An arginine on a strand of the target, an L,D-TPase catalytic domain-containing protein from Sphingomonadales, stood out at the binding site: it faced both acidic and basic side chains of a 64-residue minibinder, beside a patch of phenylalanines and prolines. All structures and outcomes were computed predictions, with nothing measured in the laboratory.

Target sequence: MKHIALALALGGALTLAVPSAPAFATIETAEARLAAVEAAEQARDDMRDVFGKESLKNGQFVWKDGKQTGAVTRVVISLSDQMAYAYRGDELVGISTISSGNNKKPTPTGIFPILEKKRFHRSIKYENAPMPFMQRLDSYGIAMHAGHLPGYPASHGCVRLPSQFASRLFASTEVGTEVLIGA

Starting binder: MEVEAYLVEEGDILILYVFEKNGDKYKITIIVLKGDDIKYVTFPASEEFYKKFKEIAKKLEAAQ

Backbone model:
Amino acid sequence: MKHIALALALGGALTLAVPSAPAFATIETAEARLAAVEAAEQARDDMRDVFGKESLKNGQFVWKDGKQTGAVTRVVISLSDQMAYAYRGDELVGISTISSGNNKKPTPTGIFPILEKKRFHRSIKYENAPMPFMQRLDSYGIAMHAGHLPGYPASHGCVRLPSQFASRLFASTEVGTEVLIGA
Amino acid sequence: MEVEAYLVEEGDILILYVFEKNGDKYKITIIVLKGDDIKYVTFPASEEFYKKFKEIAKKLEAAQ
């Protein structure tokens, strides 16, 4: 934001084109995927330490504000555990089960900034179904949103959340919040 | 196209009142959310009803 505006001003004064840094970028490199796996493993440990839980039953969530205030600064998704973890700074404040993409349409792994947020979205690409509390993660329409959790990965790539967790997360994140999706 | 949505919480139920305008066409969707259950109805509306119902939904959200 500030650096983008500065780069454009300086580019106008210099004869060289200075590319504007994208405000948000989806990163699916091998390094980003490994970092996301490590974050998911750490989040499992944090869930044990903060909430005293090894797992949740399908459709369950817990949200427990701690000492820090402000926005959720990152979200960690574990595809293997089918869990979402919300952090405010270093503090784990929310945990939930999820339902992610099926074997034929898997949820991508890596680091994904939230690109767009809509309390209501209707996706033409995915059968025009409602996507409440939609938070888009890439240019192909992969998103987090409220949806049905049958107890296994069942979507066409999106991350389905229980409704109350989806609503709380939506209220707490900002465009640009990083979402780390680990296998 | 214009989309506005107003959220009302009723215990363990969330209700989204959704107002979609596309040119001169007006649609209202009411979404009832409980846990992982999502039920909804969508219907077309006259401009007059759309505007009145939207003001009601906005006031319901603000009263929380």

Each trial altered the reference, meaning the best binder so far. The first, I31L/D36N, replaced Ile31, which rested on target Phe120 and Pro132 from the third strand, and loop residue Asp36, which touched target Leu149. This binder was predicted to underperform the reference by far. It could not be placed confidently, leaving the responsible replacement unknown.

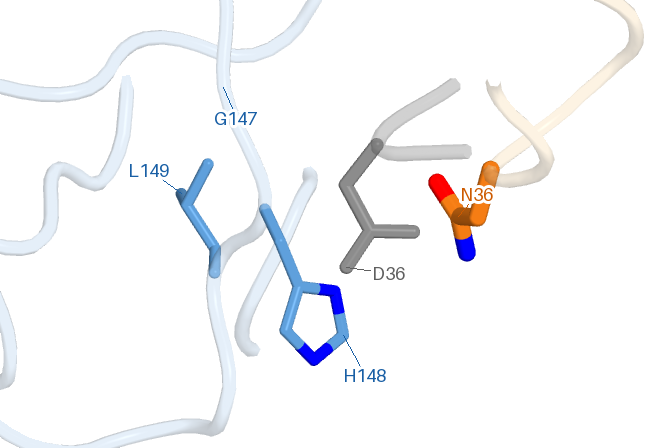
D36N is overlaid on the reference pose near target Gly147, His148 and Leu149, with the old side chain gray, the new orange and target residues blue. The close-ups each come from a single predicted structure, whose polar contacts are dashed; the discussion ignores those that don't recur across predictions.

V18F enlarged a second-strand valine that lay against target Phe120. The variant was predicted to bind much worse. No reliable pose emerged, perhaps because the space could not accommodate another ring.

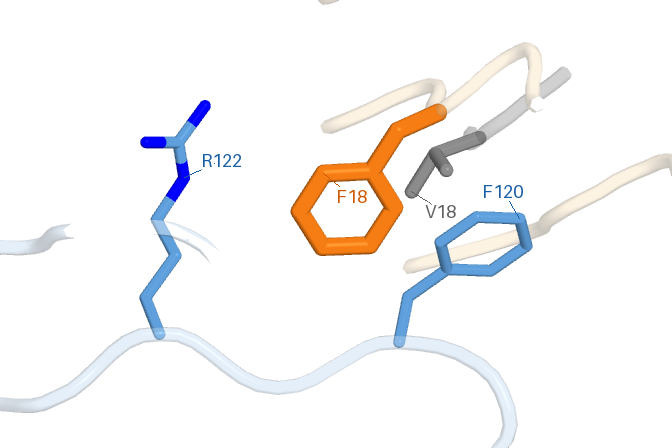
V18F is shown with target Phe120 and Arg122.

I31L/L33M paired the Ile31 replacement with one at Leu33, which met target Pro132, Phe133 and Ser163 from the same strand. Predicted binding rose sharply, and this became the reference. Both positions kept their partners, Leu31 added target Pro130, and binder Ile38 shifted from target Pro132 to Ala146. The pair probably fitted the nonpolar patch better, though neither could be credited alone.

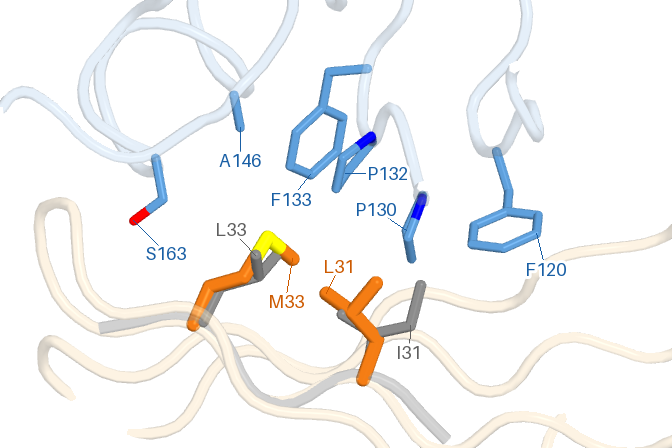
I31L/L33M is shown with target Phe120, Pro130, Pro132, Phe133 and Ser163.

Y40V shortened the fourth-strand tyrosine resting on target Pro130. It greatly weakened modelled binding and left the pose uncertain. Aromatic rings pack well against proline, and valine probably lacked the reach to substitute.

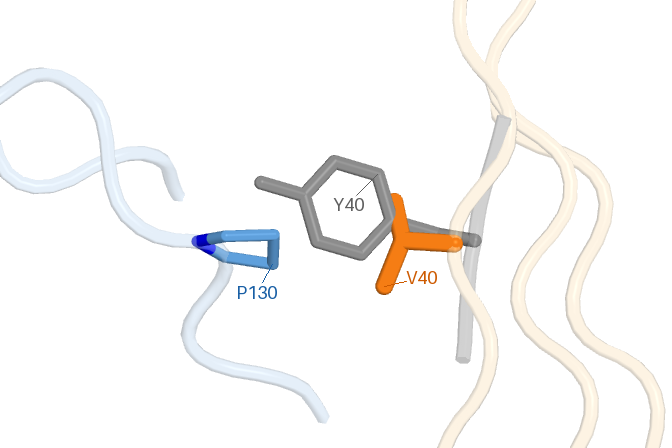
Y40V is overlaid on the reference pose near target Pro130.

E20I/G35L replaced second-strand Glu20, salt-bridged to target Arg122, and loop residue Gly35, whose backbone hydrogen-bonded to target Ser163. Predicted affinity trailed far behind the reference. With no dependable pose, either the lost charge or a strained loop remained plausible.

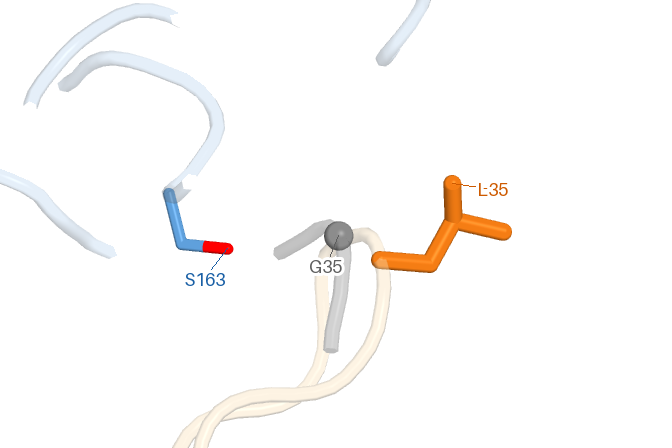
G35L is overlaid on the reference pose near target Ser163.

G35V changed only that glycine beside target Ser163. It markedly weakened predicted binding. The backbone bonds survived, but neighbouring binder Asp36 lost its hydrogen bonds to target His148 and Leu149, suggesting that a bulky residue here distorted the loop.

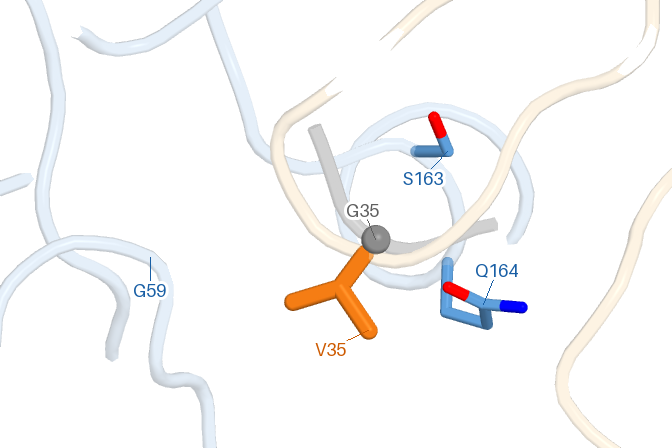
G35V is shown with target Gly59, Ser163 and Gln164.

E20D/I38R shortened the acid paired with target Arg122 and replaced fourth-strand Ile38, which contacted target Ala146 and Gly147. The resulting binder was computed to fall far short of the reference. Its placement was unresolved; aspartate may have been too short, or arginine too large and charged for a close nonpolar contact.

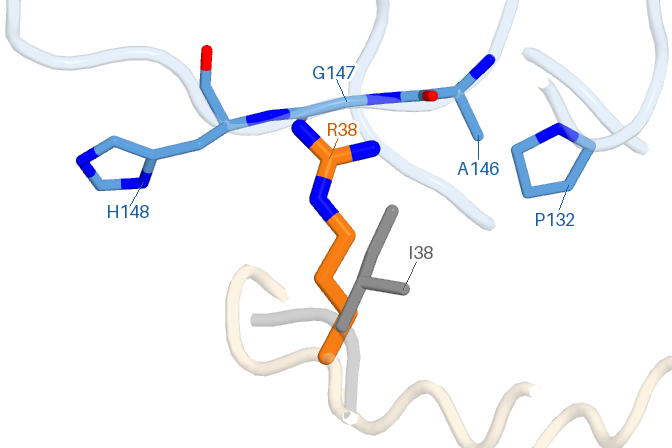
I38R is overlaid on the reference pose near target Pro132, Ala146, Gly147 and His148.

D36M/Y40L removed the aspartate bonded to target His148 and Leu149 along with the ring on target Pro130. The variant was expected to bind much worse. No convincing complex formed in the model. Losing the ring may have sufficed, as with Y40V, but methionine could also have contributed.

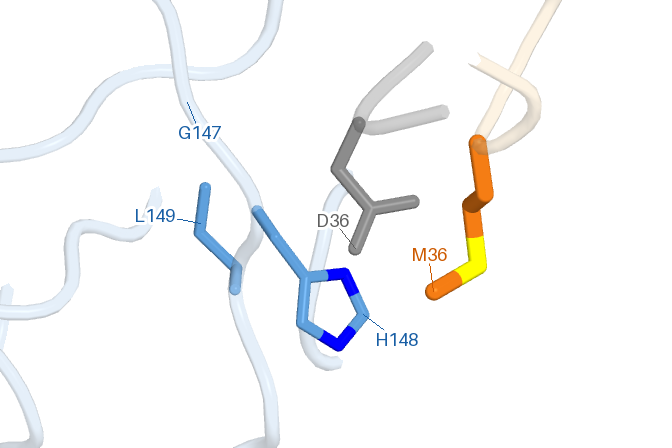
D36M is overlaid on the reference pose near target Gly147, His148 and Leu149.

D36N alone neutralized the aspartate facing target His148 and Leu149. Predicted binding went down. Asn36 made backbone hydrogen bonds to both and touched target Gly59, but its side chain no longer bonded to or packed against His148, an exchange that apparently did not pay for this amide.

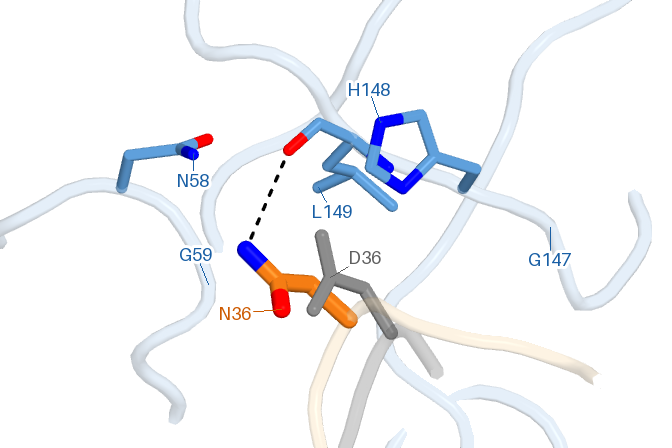
D36N is shown with target Gly59, His148 and Leu149.

L31F/E61A replaced the leucine on target Phe120, Pro130 and Pro132, and the helix glutamate paired with target Arg119. The combination severely weakened computed binding. Phe31 kept the same partners, but Ala61 made no lasting contact and binder Asp36 lost its side-chain hydrogen bonds. Crowding by the ring and the missing salt bridge were both possible causes.

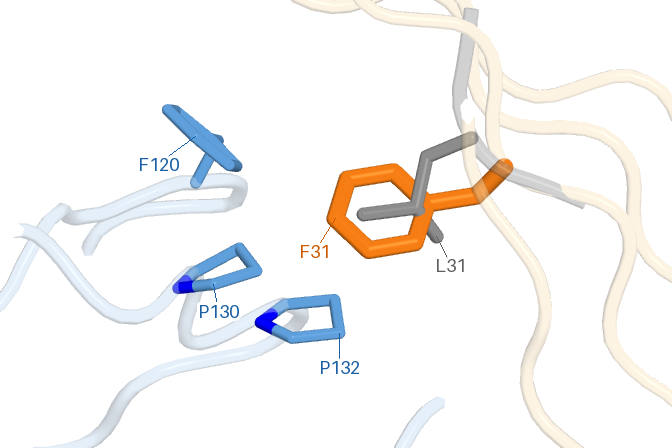
L31F is shown with target Phe120, Pro130 and Pro132.

L31M altered only the leucine lying on target Phe120, Pro130 and Pro132. Its predicted affinity exceeded that of the reference, and it was carried forward. The contacts were unchanged and did not explain the gain, although flexible methionine may have settled more comfortably among the rings.

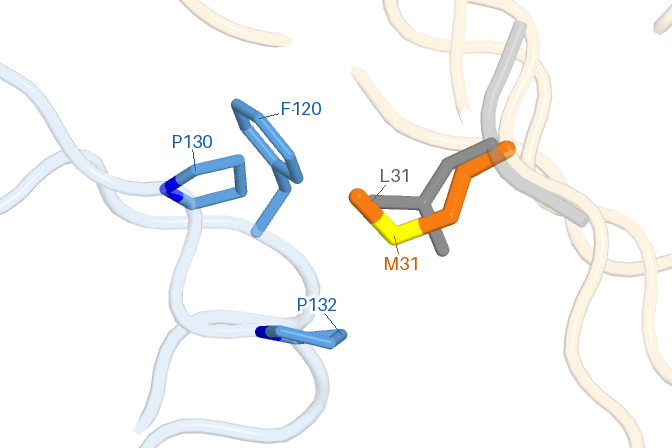
L31M is shown with target Phe120, Pro130 and Pro132.

V3T/D36A replaced first-strand Val3, which only grazed target Phe120, and the aspartate bonded to target His148 and Leu149. The pair strengthened predicted binding and entered the reference. Thr3 remained marginal, while Ala36 bonded to both loop partners through its backbone and packed against Leu149. Since Asn36 had made similar backbone bonds, alanine's small size may have mattered, but its effect was not separated from that of Thr3.

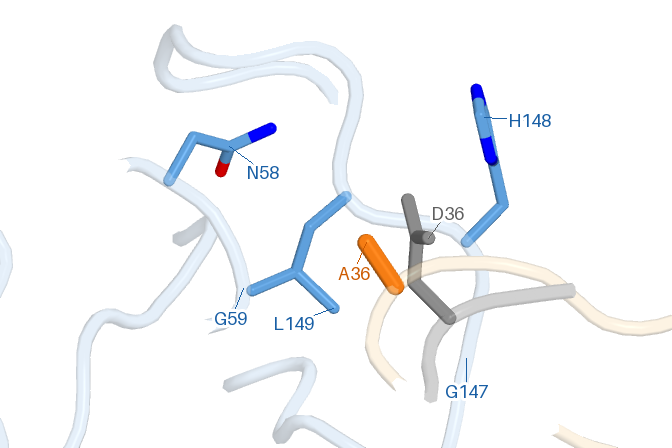
D36A is shown with target Gly59, Gly147, His148 and Leu149.

V18M/M31L lengthened the valine on target Phe120 and restored leucine in place of the methionine spanning target Phe120, Pro130 and Pro132. This binder was predicted to perform far below the reference. Met18 still touched Phe120, whereas Leu31 no longer did. The reversal probably surrendered the earlier gain, and bulk at position 18 may have compounded the loss.

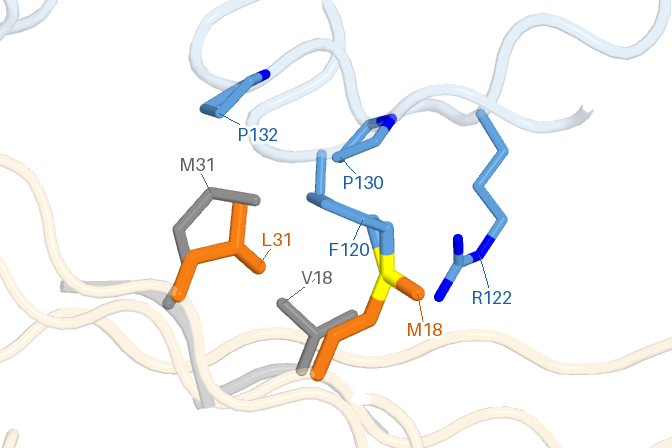
V18M/M31L is shown with target Phe120, Arg122, Pro130 and Pro132.

E20Y/M31Y substituted tyrosines for the glutamate paired with target Arg122 and the methionine on the nonpolar patch. The variant was modelled to bind much worse. No trustworthy pose was obtained, consistent with a lost salt bridge, an oversized ring at position 31, or both.

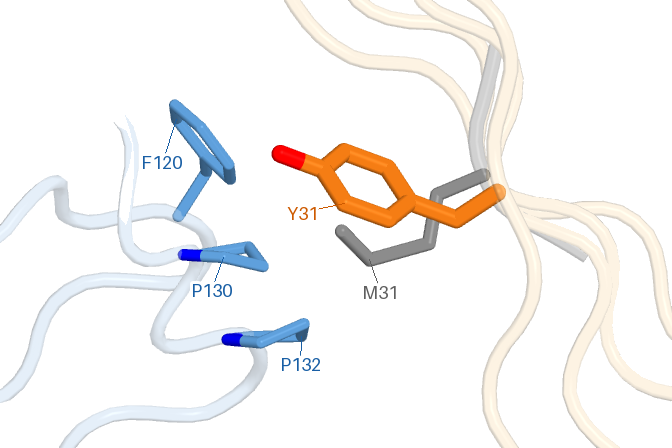
M31Y is shown with target Phe120, Pro130 and Pro132.

V18E/I38V put an acid in place of the valine on target Phe120 and trimmed the isoleucine on target Ala146 and Gly147. Predicted binding dropped steeply. Glu18 gained a salt bridge to target Arg122, Val38 traded Ala146 for target His148, and binder Leu7 took over from Ala5 at target Arg119. The sheet appeared to have shifted, at a cost the new charge pair did not offset.

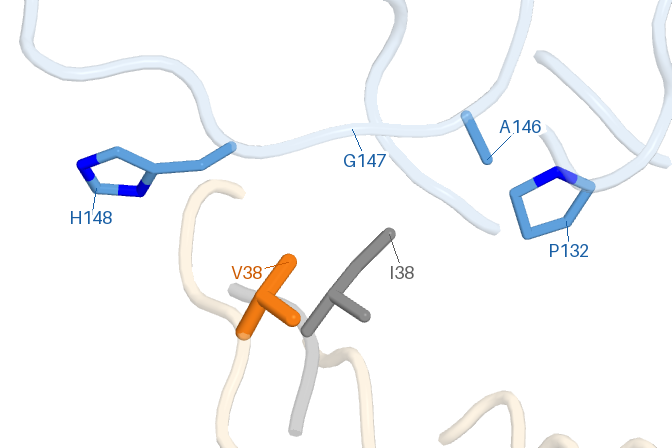
I38V is shown with target Pro132, Ala146, Gly147 and His148.

D12L/L14K changed loop residue Asp12, which brushed target Gln164, and second-strand Leu14, which lay against target Phe133, Ser163 and Gln164. Together they greatly weakened predicted binding. The backbone of Leu12 bonded to Gln164 in place of binder Gly11, while Lys14 reached target Ser167 but left Phe133. Losing that hydrophobic contact was a likely, though unisolated, cause.

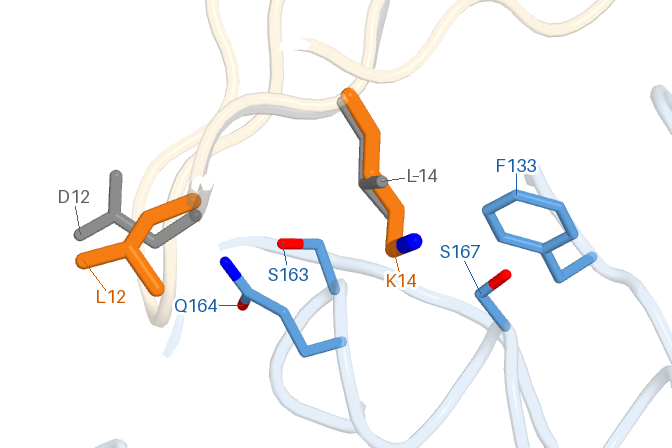
D12L/L14K is shown with target Phe133, Ser163, Gln164 and Ser167.

The best design overall carried V3T/I31M/L33M/D36A relative to the start. It had a confidently modelled interface and was predicted to bind far better than the starting binder.

Final sequence: METEAYLVEEGDILILYVFEKNGDKYKITIMVMKGADIKYVTFPASEEFYKKFKEIAKKLEAAQ

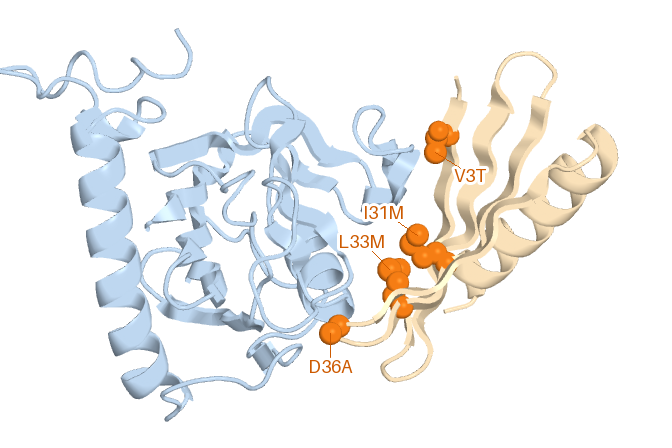
The final complex is shown with the target pale blue, the binder pale orange and the V3T/I31M/L33M/D36A side chains as orange spheres.

The predictions favored a sheet presenting closely fitted nonpolar side chains to target Phe120, Pro130, Pro132 and Phe133. On the binder this meant methionine at 31, accompanied by Met33, a compact Val18, Leu14 and an aromatic Tyr40, with Ile38 against target Ala146 and Gly147. Around that core, the best design kept Glu20 and Glu61 paired with target Arg122 and Arg119, respectively, and used small loop residues, Gly35 and Ala36, to offer backbone bonds to target Ser163, His148 and Leu149.

Single replacements argued against phenylalanine at binder position 18, valine at 35 or 40, and asparagine at 36. With less certainty, because the evidence came from paired replacements, the predictions also disfavored aromatic rings at 31, charges at 14, 18 or 38, and the loss of either bridging glutamate.